Researcher: A lone tryptophan marks this site on a HIT domain-containing protein from the Bacteroidota/Chlorobiota group. The binder is a nanobody.

The target sequence is: MEKLWSPWRSHFIETHGEVPADFSPFRKAWESPSEDAANMVLYRGLLAFIILNKYPYNAGHLLVVPVRQIGDFGALDEAERHEMIDLVAFGTAVLKEALKPHGFNVGMNLGRTAGAAIENHVHMHIVPRWNGDANFMPTLSETRVVSQEMKDVYERLIIARDKLLNETRRGE

The starting nanobody is: QVQLQESGGGLVQPGGSLRLSCAASGDVDSINHMGWYRQSPGKQRELVATISAIGFTYHVYSVKGRFTISRENAKNAWYLQMNSLKPEDTGVYYCHAGFGGIESSWGQGTQVTVSS

Predicted starting complex, target first:
């Protein structure tokens, strides 16, 4: 689905006018570590990072993003691809701890025809799923409610992340 | 602020082994990941191996199966065990600490020379 592209693009245009051709909200988030809470950056690795989707279709929807802005998945280095998969594994562990989903969809949308909202910066999706998970509330007023819920989800994810990191340090 | 000190380099014959150590001091809890890089004469510094705060490791293909990155949290120390060394492994090896952003810290480097 292309829902991240539409909401962030509309919001950016309303506040800044035009979207620059090379703009990536992921690169902007990476470059602003003091804004991690506002940008919902969950974890920063060496070559990739995890960010909570601000405009989710499911609460807890995570994105695993390479630090380098690349639109072609095949142009990623082996180290980048390896870390992205490792961060998917970590992201699912954080989601299990924080939100107790019943399952996950993990994948990528490569290119606009496949539903990529942001084509110039590849990313992997981790979408938590619950049995019978409900549809949606597609109104503009839901944006504010979703934003407050997303802050609460982010806080829970941070707590879960810290718990798992502490367990890893003790086990080594 | 984190300071890194490498040790363990030296001269070794092909097929030999070395163990590099990297001791970290200062704000060590801010370290998000550690890596070993190397620079051969006339070449750019290249990644050799990494270990993340969550314990995942990565080794570049040319050293996979011969080198092993590890850490000892109690000593704030990281290691590169290098086995089956080849002349092409010759270079200056650098410990690198990342903090989840643009900033990073480098050690001063330790020379590894593989030669008969």
């Amino acid at each position: 689905m292309e829902k991240l592209w539409s909401p962030w693009r509309s919001h950016f245009i309303e506040t800044h006018g035009e979207v620059p051709a090379d703009f990536s909200p992921f690169r902007k988030a990476w470059e602003s570590p003091s804004e991690d809470a506002a940008n919902m950056v969950l974890y920063r690795g060496l070559l990739a990072f995890i960010i909570l989707n601000k405009y989710p279709y499911n609460a807890g929807h995570l994105l695993v993003v390479p630090v380098r802005q690349i639109g072609d998945f095949g142009a990623l280095d082996e180290a980048e691809r390896h870390e992205m998969i490792d961060l998917v594994a970590f992201g699912t562990a954080v989601l299990k701890e924080a939100l107790k989903p019943h399952g996950f969809n993990v994948g990528m949308n490569l290119g606009r025809t496949a539903g990529a909202a942001i084509e110039n910066h590849v990313h992997m999706h981790i979408v938590p799923r619950w049995n019978g998970d409900a549809n949606f509330m597609p109104t503009l007023s839901e944006t504010r409610v979703v934003s407050q819920e997303m802050k609460d989800v982010y806080e829970r994810l941070i707590i879960a992340r810290d718990k798992l990191l502490n367990e890893t340090r003790r086990g080594e | 602020q984190v300071q890194l000190q490498e040790s363990g380099g030296g001269l070794v014959q092909p097929g030999g082994s070395l163990r590099l150590s990297c001791a970290a001091s200062g704000d060590v809890d801010s370290i998000n990941h550690m890596g070993w890089y190397r620079q051969s004469p006339g070449k750019q510094r290249e990644l050799v191996a990494t270990i993340s705060a969550i314990g995942f490791t990565y080794h570049v293909y040319s050293v996979k199966g011969r080198f092993t990155i590890s850490r000892e949290n109690a000593k704030n120390a990281w290691y590169l065990q290098m086995n089956s060394l080849k002349p092409e492994d010759t270079g200056v090896y650098y410990c690198h600490a990342g903090f989840g952003g643009i900033e990073s810290s480098w050690g001063q480097g330790t020379q590894v020379t593989v030669s008969s």

How do they meet?

Modeller: Every structure and effect on binding here is a computed guess, presumably reasonable, but not a measurement. Numbering runs sequentially along each chain, with no antibody scheme.

In the binder's CDR2, I54 rests against target Y43, F90 and L165, F56 against target D86, and Y58 against target E78, A79 and H82. Binder H33 and T50 meet target L46, while binder N32 and G100 hydrogen-bond to target R44. Each step mutates the best design so far, the template.

Researcher: How does Y58F/I102L change binding?

Modeller: It boosts predicted binding, and both mutations enter the template. Binder F58 loses the tyrosine's hydrogen bond to target E78 but still lies along E78, A79 and H82, so the ring apparently suffices on this helix. In CDR3, L102 grazes target W30, where I102 has no lasting contact.

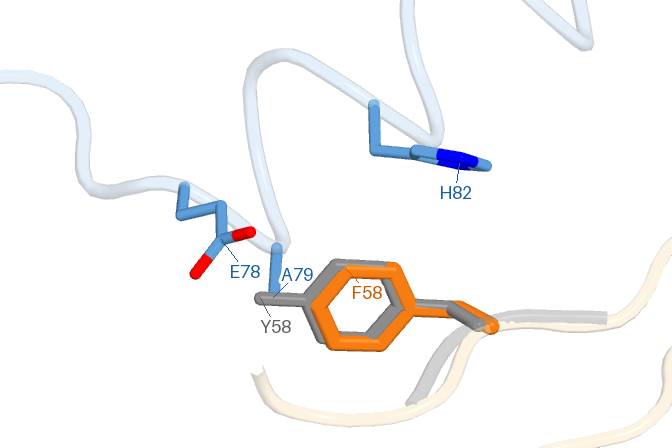
Y58F beside target E78, A79 and H82, with the old side chain gray, the new one orange and target residues blue. These views use one predicted model apiece and draw its polar contacts as dashes; some don't hold up in repeat predictions, and the text doesn't count them.

Researcher: With I54H/F58S, would the binder hold on more firmly?

Modeller: No, far less firmly in the prediction, so the template stays. The variant has no reliable placement. Histidine brings polarity to the greasy target patch of Y43, F90 and L165, and serine removes the ring beside target H82. Either could be responsible.

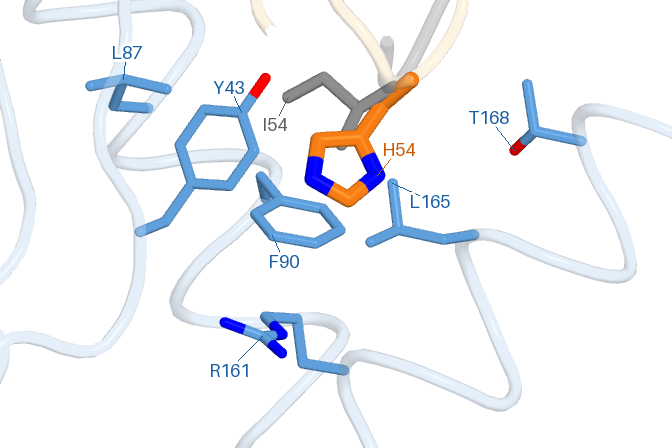
I54H, overlaid on the earlier design's pose, with target Y43, L87, F90, R161, L165 and T168.

Researcher: Does binding rise after F56E?

Modeller: No, predicted binding falls steeply, and the mutation is dropped. No dependable pose emerges. Binder F56 lies against target D86, so glutamate probably both sacrifices ring packing and sets like charges together.

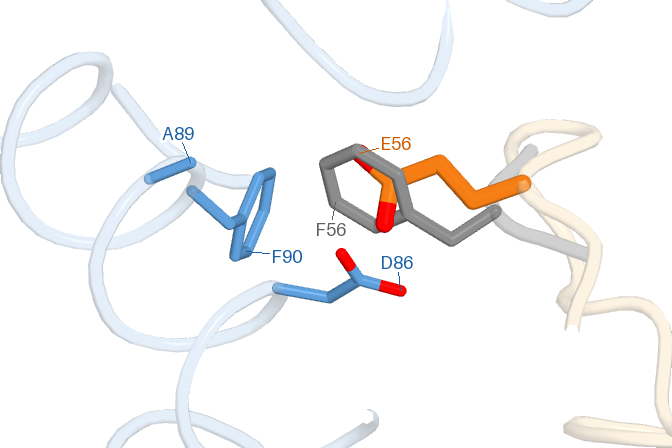
F56E with target D86, A89 and F90.

Researcher: Does A53V strengthen the binder's hold?

Modeller: Yes, it strengthens modelled binding and joins the template. Like alanine, this CDR2 valine only brushes target Y43, L165 and T168, but binder F56 now also reaches target F90. The branched side chain may help settle the loop.

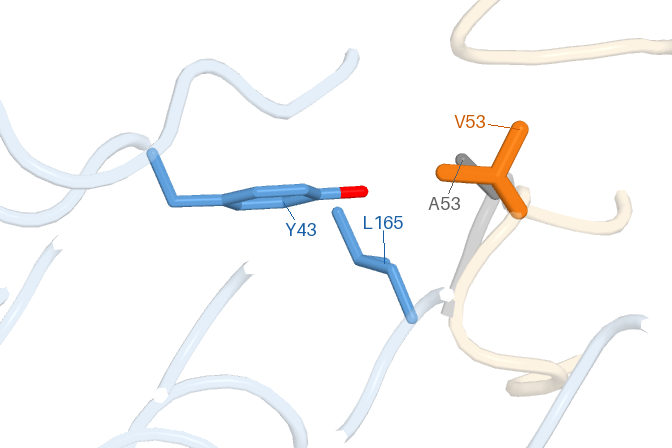
A53V with target Y43 and L165.

Researcher: Following T57I, how does the binder compare with the template?

Modeller: It is predicted to bind comparably, so the template stands. Binder T57 skims target H82 and D86, and isoleucine skims only H82. The backbone of binder framework residue Y61 gains a hydrogen bond to target E78, without evident benefit.

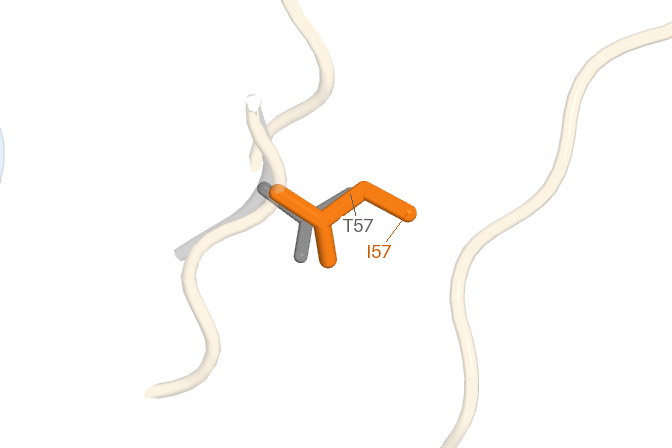
T57I, with no target residue near enough to draw.

Researcher: Will I54T/F58E let the binder engage more strongly?

Modeller: No, far less strongly by prediction, and neither mutation is kept. The binder cannot be placed with confidence. Threonine offers less hydrophobic surface to target Y43, F90 and L165, while glutamate replaces a ring with negative charge near target E78. Both are plausible costs.

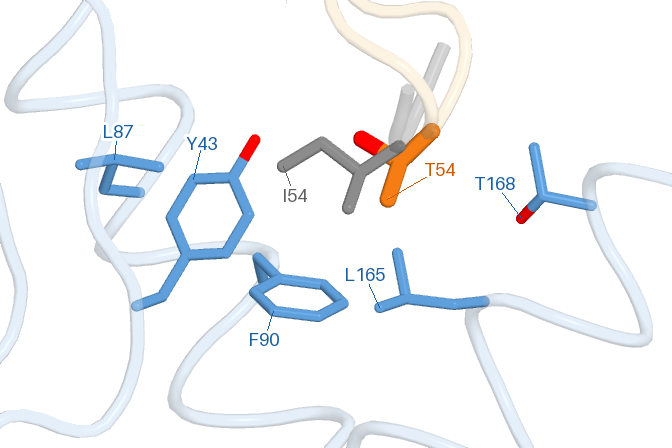
I54T, overlaid on the earlier design's pose, with target Y43, L87, F90, L165 and T168.

Researcher: What does G101Y/L102Y do to binding?

Modeller: It leaves predicted binding about as is, and the template too. Binder G101 and L102 make only glancing contact, whereas Y101 lies against target W30, E31 and P33, and Y102 against P33. However, binder G100 loses its backbone hydrogen bond to target R44, so gain and loss may cancel.

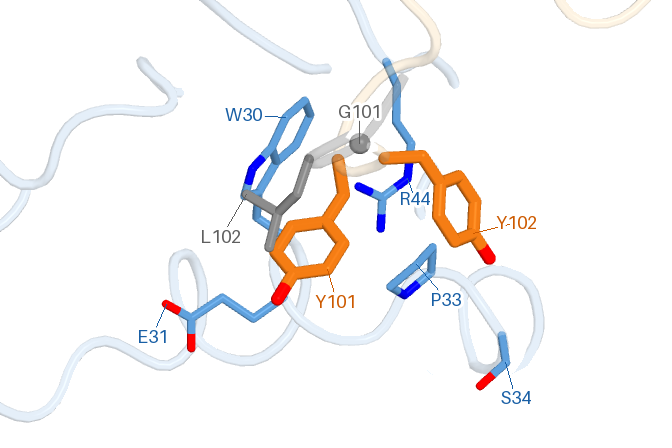
G101Y/L102Y with target W30, E31, P33, S34 and R44.

Researcher: Would I54L/S104D give a firmer hold?

Modeller: Yes, a firmer one is predicted, and both are carried forward. Binder L54 meets the same target Y43, F90 and L165, while position 104 in CDR3 has no persistent contact before or after. Binder N73 loses its hydrogen bond to the backbone of target R169. Leucine may fit better, but the contacts don't explain the gain.

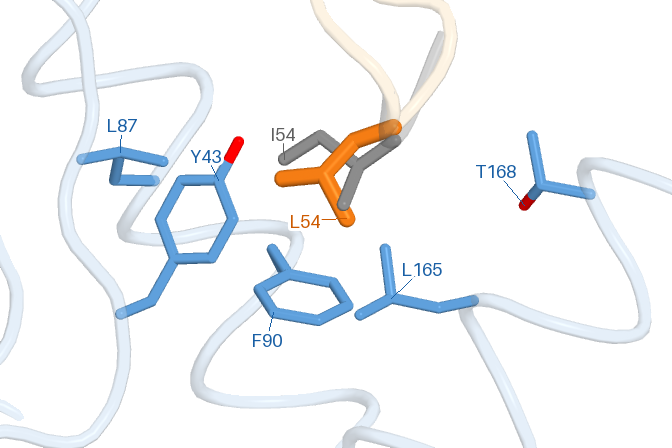
I54L with target Y43, L87, F90, L165 and T168.

Researcher: Tell me whether binding rises after L102I.

Modeller: No, computed binding stays flat, and the template keeps leucine. Either side chain just grazes target P33. Since this reversal matters so little, Y58F is the likelier source of the first step's gain.

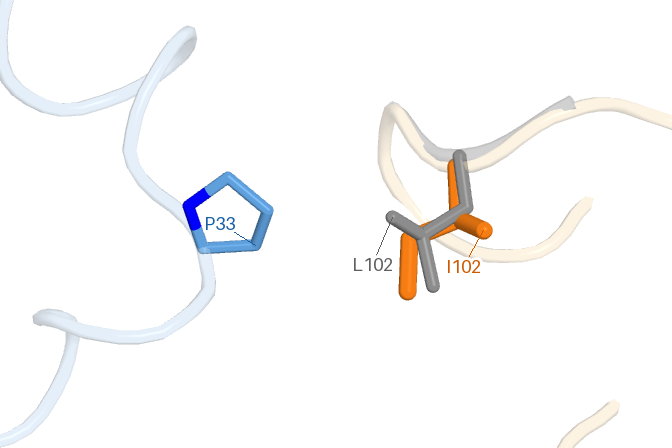
L102I with target P33.

Researcher: Does F56R/G100R strengthen binding?

Modeller: No, predicted binding gets much weaker, and the pair is discarded. There is no trustworthy pose to inspect. Binder position 56 loses the ring that covers target D86 and F90, and arginine at 100 adds bulk and positive charge near target R44. Either might disrupt the fit.

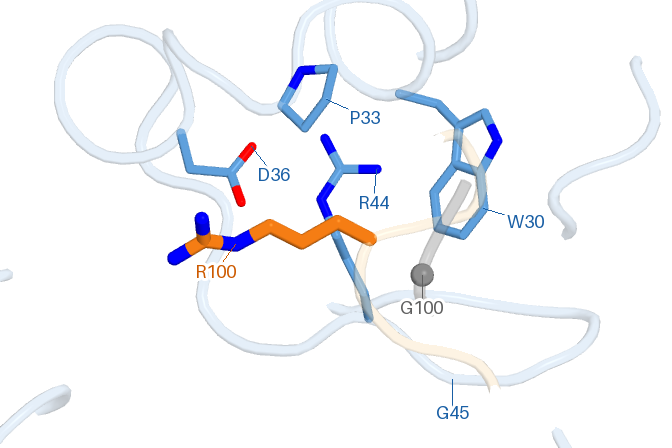
G100R with target W30, P33, D36, R44 and G45.

Researcher: How does V53F/F56H compare with the template?

Modeller: It is modelled to bind far worse and is set aside. Binder F53 presses on target L165 and R169, beyond valine's light touch, and the backbone of binder D29 gains a hydrogen bond to R169. But binder H56 keeps only target D86, losing F90. That hydrophobic contact may matter more than the additions, though F53 could also be at fault.

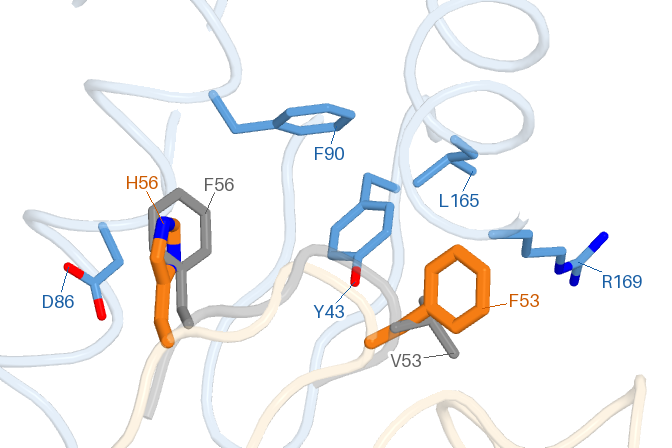
V53F/F56H with target Y43, D86, F90, L165 and R169.

Researcher: Will F58Y/G100S make the binder engage more strongly?

Modeller: No, far less strongly in the model, so the template holds. Binder Y58 regains its hydrogen bond to target E78, and S100 keeps the backbone bond to target R44. Binder D29 and V53 pick up target R169, and binder L102 meets target W30, yet binder F56 parts from target F90. That separation may be costly, but the two mutations' effects can't be told apart.

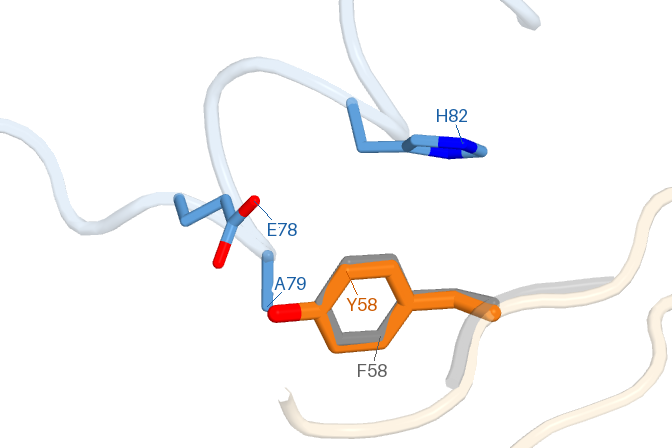
F58Y with target E78, A79 and H82.

Researcher: Briefly, how does N32F/T50I change binding?

Modeller: It severely erodes predicted binding and is not adopted. No convincing pose results. In CDR1, phenylalanine's side chain cannot make a hydrogen bond like N32's to the backbone of target R44, and isoleucine at 50 might crowd target L46.

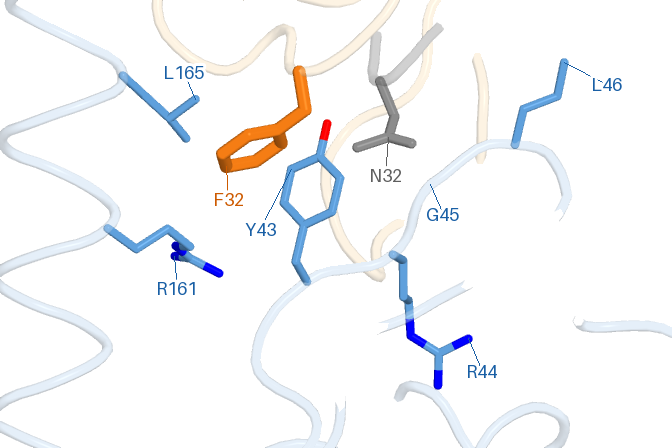
N32F with target Y43, R44, G45, L46, R161 and L165.

Researcher: Would the binder hold more firmly with H33T/T57I?

Modeller: Yes, more firmly by prediction, and this becomes the template. Binder T33 still touches target L46, but gives up histidine's contact with G45 and hydrogen bond to the L46 backbone. Binder T50 also leaves L46, while binder N32 gains a hydrogen bond to target Y43. As before, I57 skims target H82 and binder Y61 bonds to target E78. T57I alone is neutral on an earlier template, so the smaller residue at 33, or the combination, probably helps.

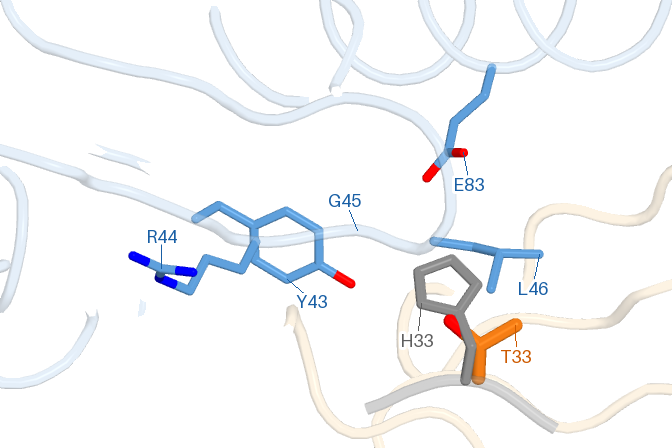
H33T with target Y43, R44, G45, L46 and E83.

Researcher: Does binding go up after F56N/F58N?

Modeller: No, it is predicted to fall sharply, so both rings stay. Binder N56 retains target D86 but loses F90. Binder N58 hydrogen-bonds to target H82 but loses E78 and A79, and binder Y61's bond to E78 disappears. Small polar side chains apparently cannot replace broad rings along this helix.

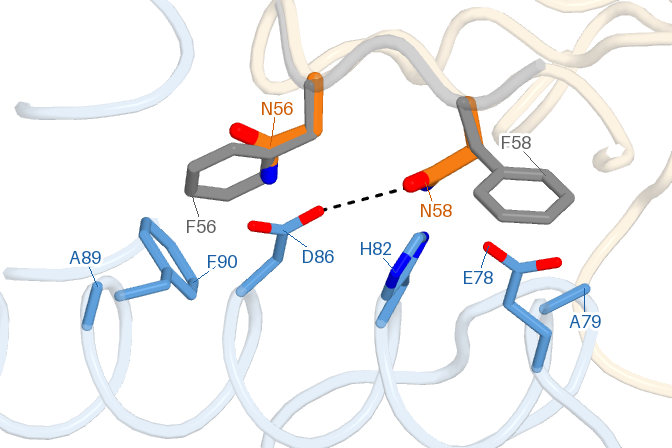
F56N/F58N with target E78, A79, H82, D86, A89 and F90.

Researcher: Does G101F strengthen the hold?

Modeller: No, modelled binding gets far weaker, and glycine stays. Where G101 brushes target W30 and R44, F101 leans on P33 and R44, and binder R71 gains contact with target E172. Binder G100 loses its bond to R44. That also happens with the neutral G101Y/L102Y, so the lost bond alone doesn't explain the drop.

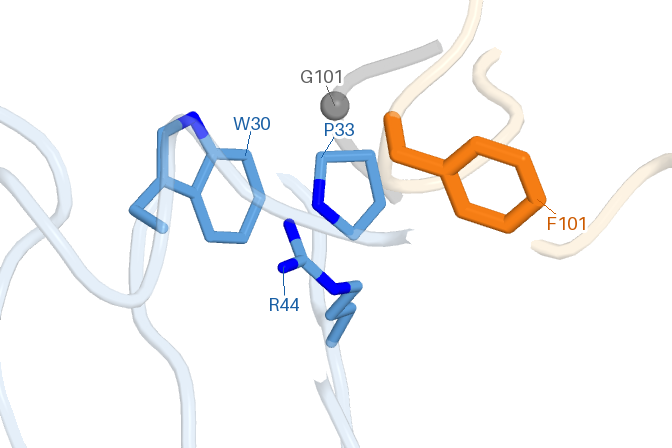
G101F with target W30, P33 and R44.

Researcher: Following G55Y/G100Y, how does binding compare?

Modeller: It is expected to be far worse than the template's, and neither is retained. Binder G55 only grazes target T168, whereas Y55 rests on T168 and E172 and hydrogen-bonds to E172. Binder Y100 meets target Y43 but loses glycine's backbone bond to R44. Either loop may need glycine's small size or backbone freedom.

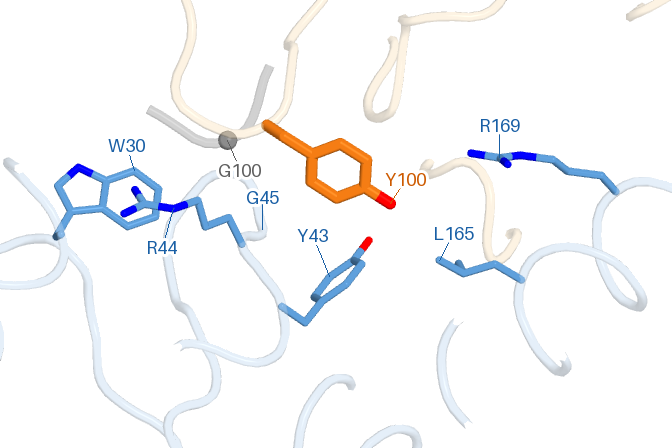
G100Y with target W30, Y43, R44, G45, L165 and R169.

Researcher: Will T33L/G100D let it engage more strongly?

Modeller: No, far less strongly as predicted, leaving the template unchanged. The variant's placement is uncertain. Leucine may be too bulky beside target L46, or aspartate may disturb the backbone's approach to target R44 despite its complementary charge.

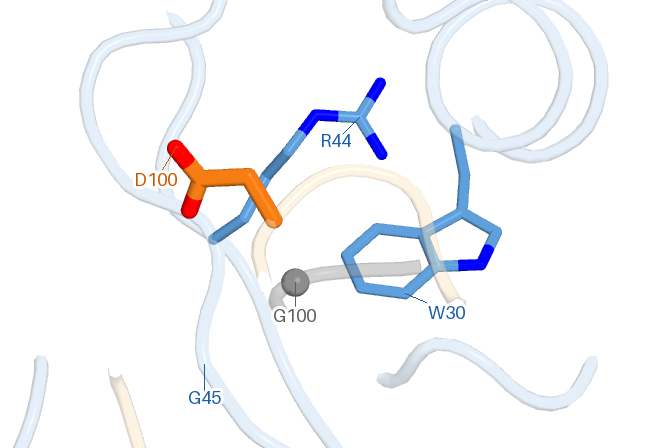
G100D, overlaid on the earlier design's pose, with target W30, R44 and G45.

Researcher: Which design is best overall?

Modeller: The one carrying H33T/A53V/I54L/T57I/Y58F/I102L/S104D, predicted to bind far better than the start, with a confidently modelled interface.

Its sequence is: QVQLQESGGGLVQPGGSLRLSCAASGDVDSINTMGWYRQSPGKQRELVATISVLGFIFHVYSVKGRFTISRENAKNAWYLQMNSLKPEDTGVYYCHAGFGGLEDSWGQGTQVTVSS

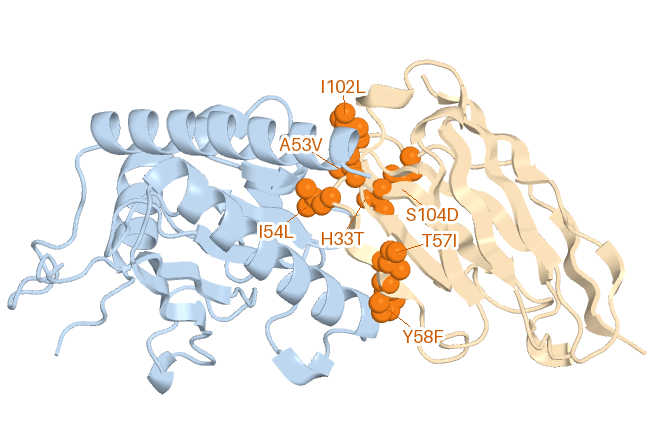
The whole final complex, with the target pale blue, the binder pale orange and side chains that differ from the start as orange spheres.

Researcher: What does this target want from a binder?

Modeller: The predictions favor a hydrophobic CDR2: an aliphatic side chain such as leucine at 54 against target Y43, F90 and L165, phenylalanine at 56 over target D86 and F90, and phenylalanine at 58 along target E78, A79 and H82. Valine at 53 seems to support that arrangement.

Around it, they favor binder N32 hydrogen-bonding to target Y43 and the R44 backbone, a compact threonine at 33 beside target L46, and glycine at 100, whose backbone bonds to R44. Binder Y61 and N73 add framework hydrogen bonds to target E78 and E172 respectively. Binder positions 57 and 102 look more tolerant.

They disfavor polar or charged replacements at 54, 56 and 58, although only F56E is tested alone, and phenylalanine at 101. Every variant replacing G100 also fares badly, always alongside another mutation. Extra contacts from bulky side chains at the rim bring no predicted gain where the F90 packing or the R44 bond is lost.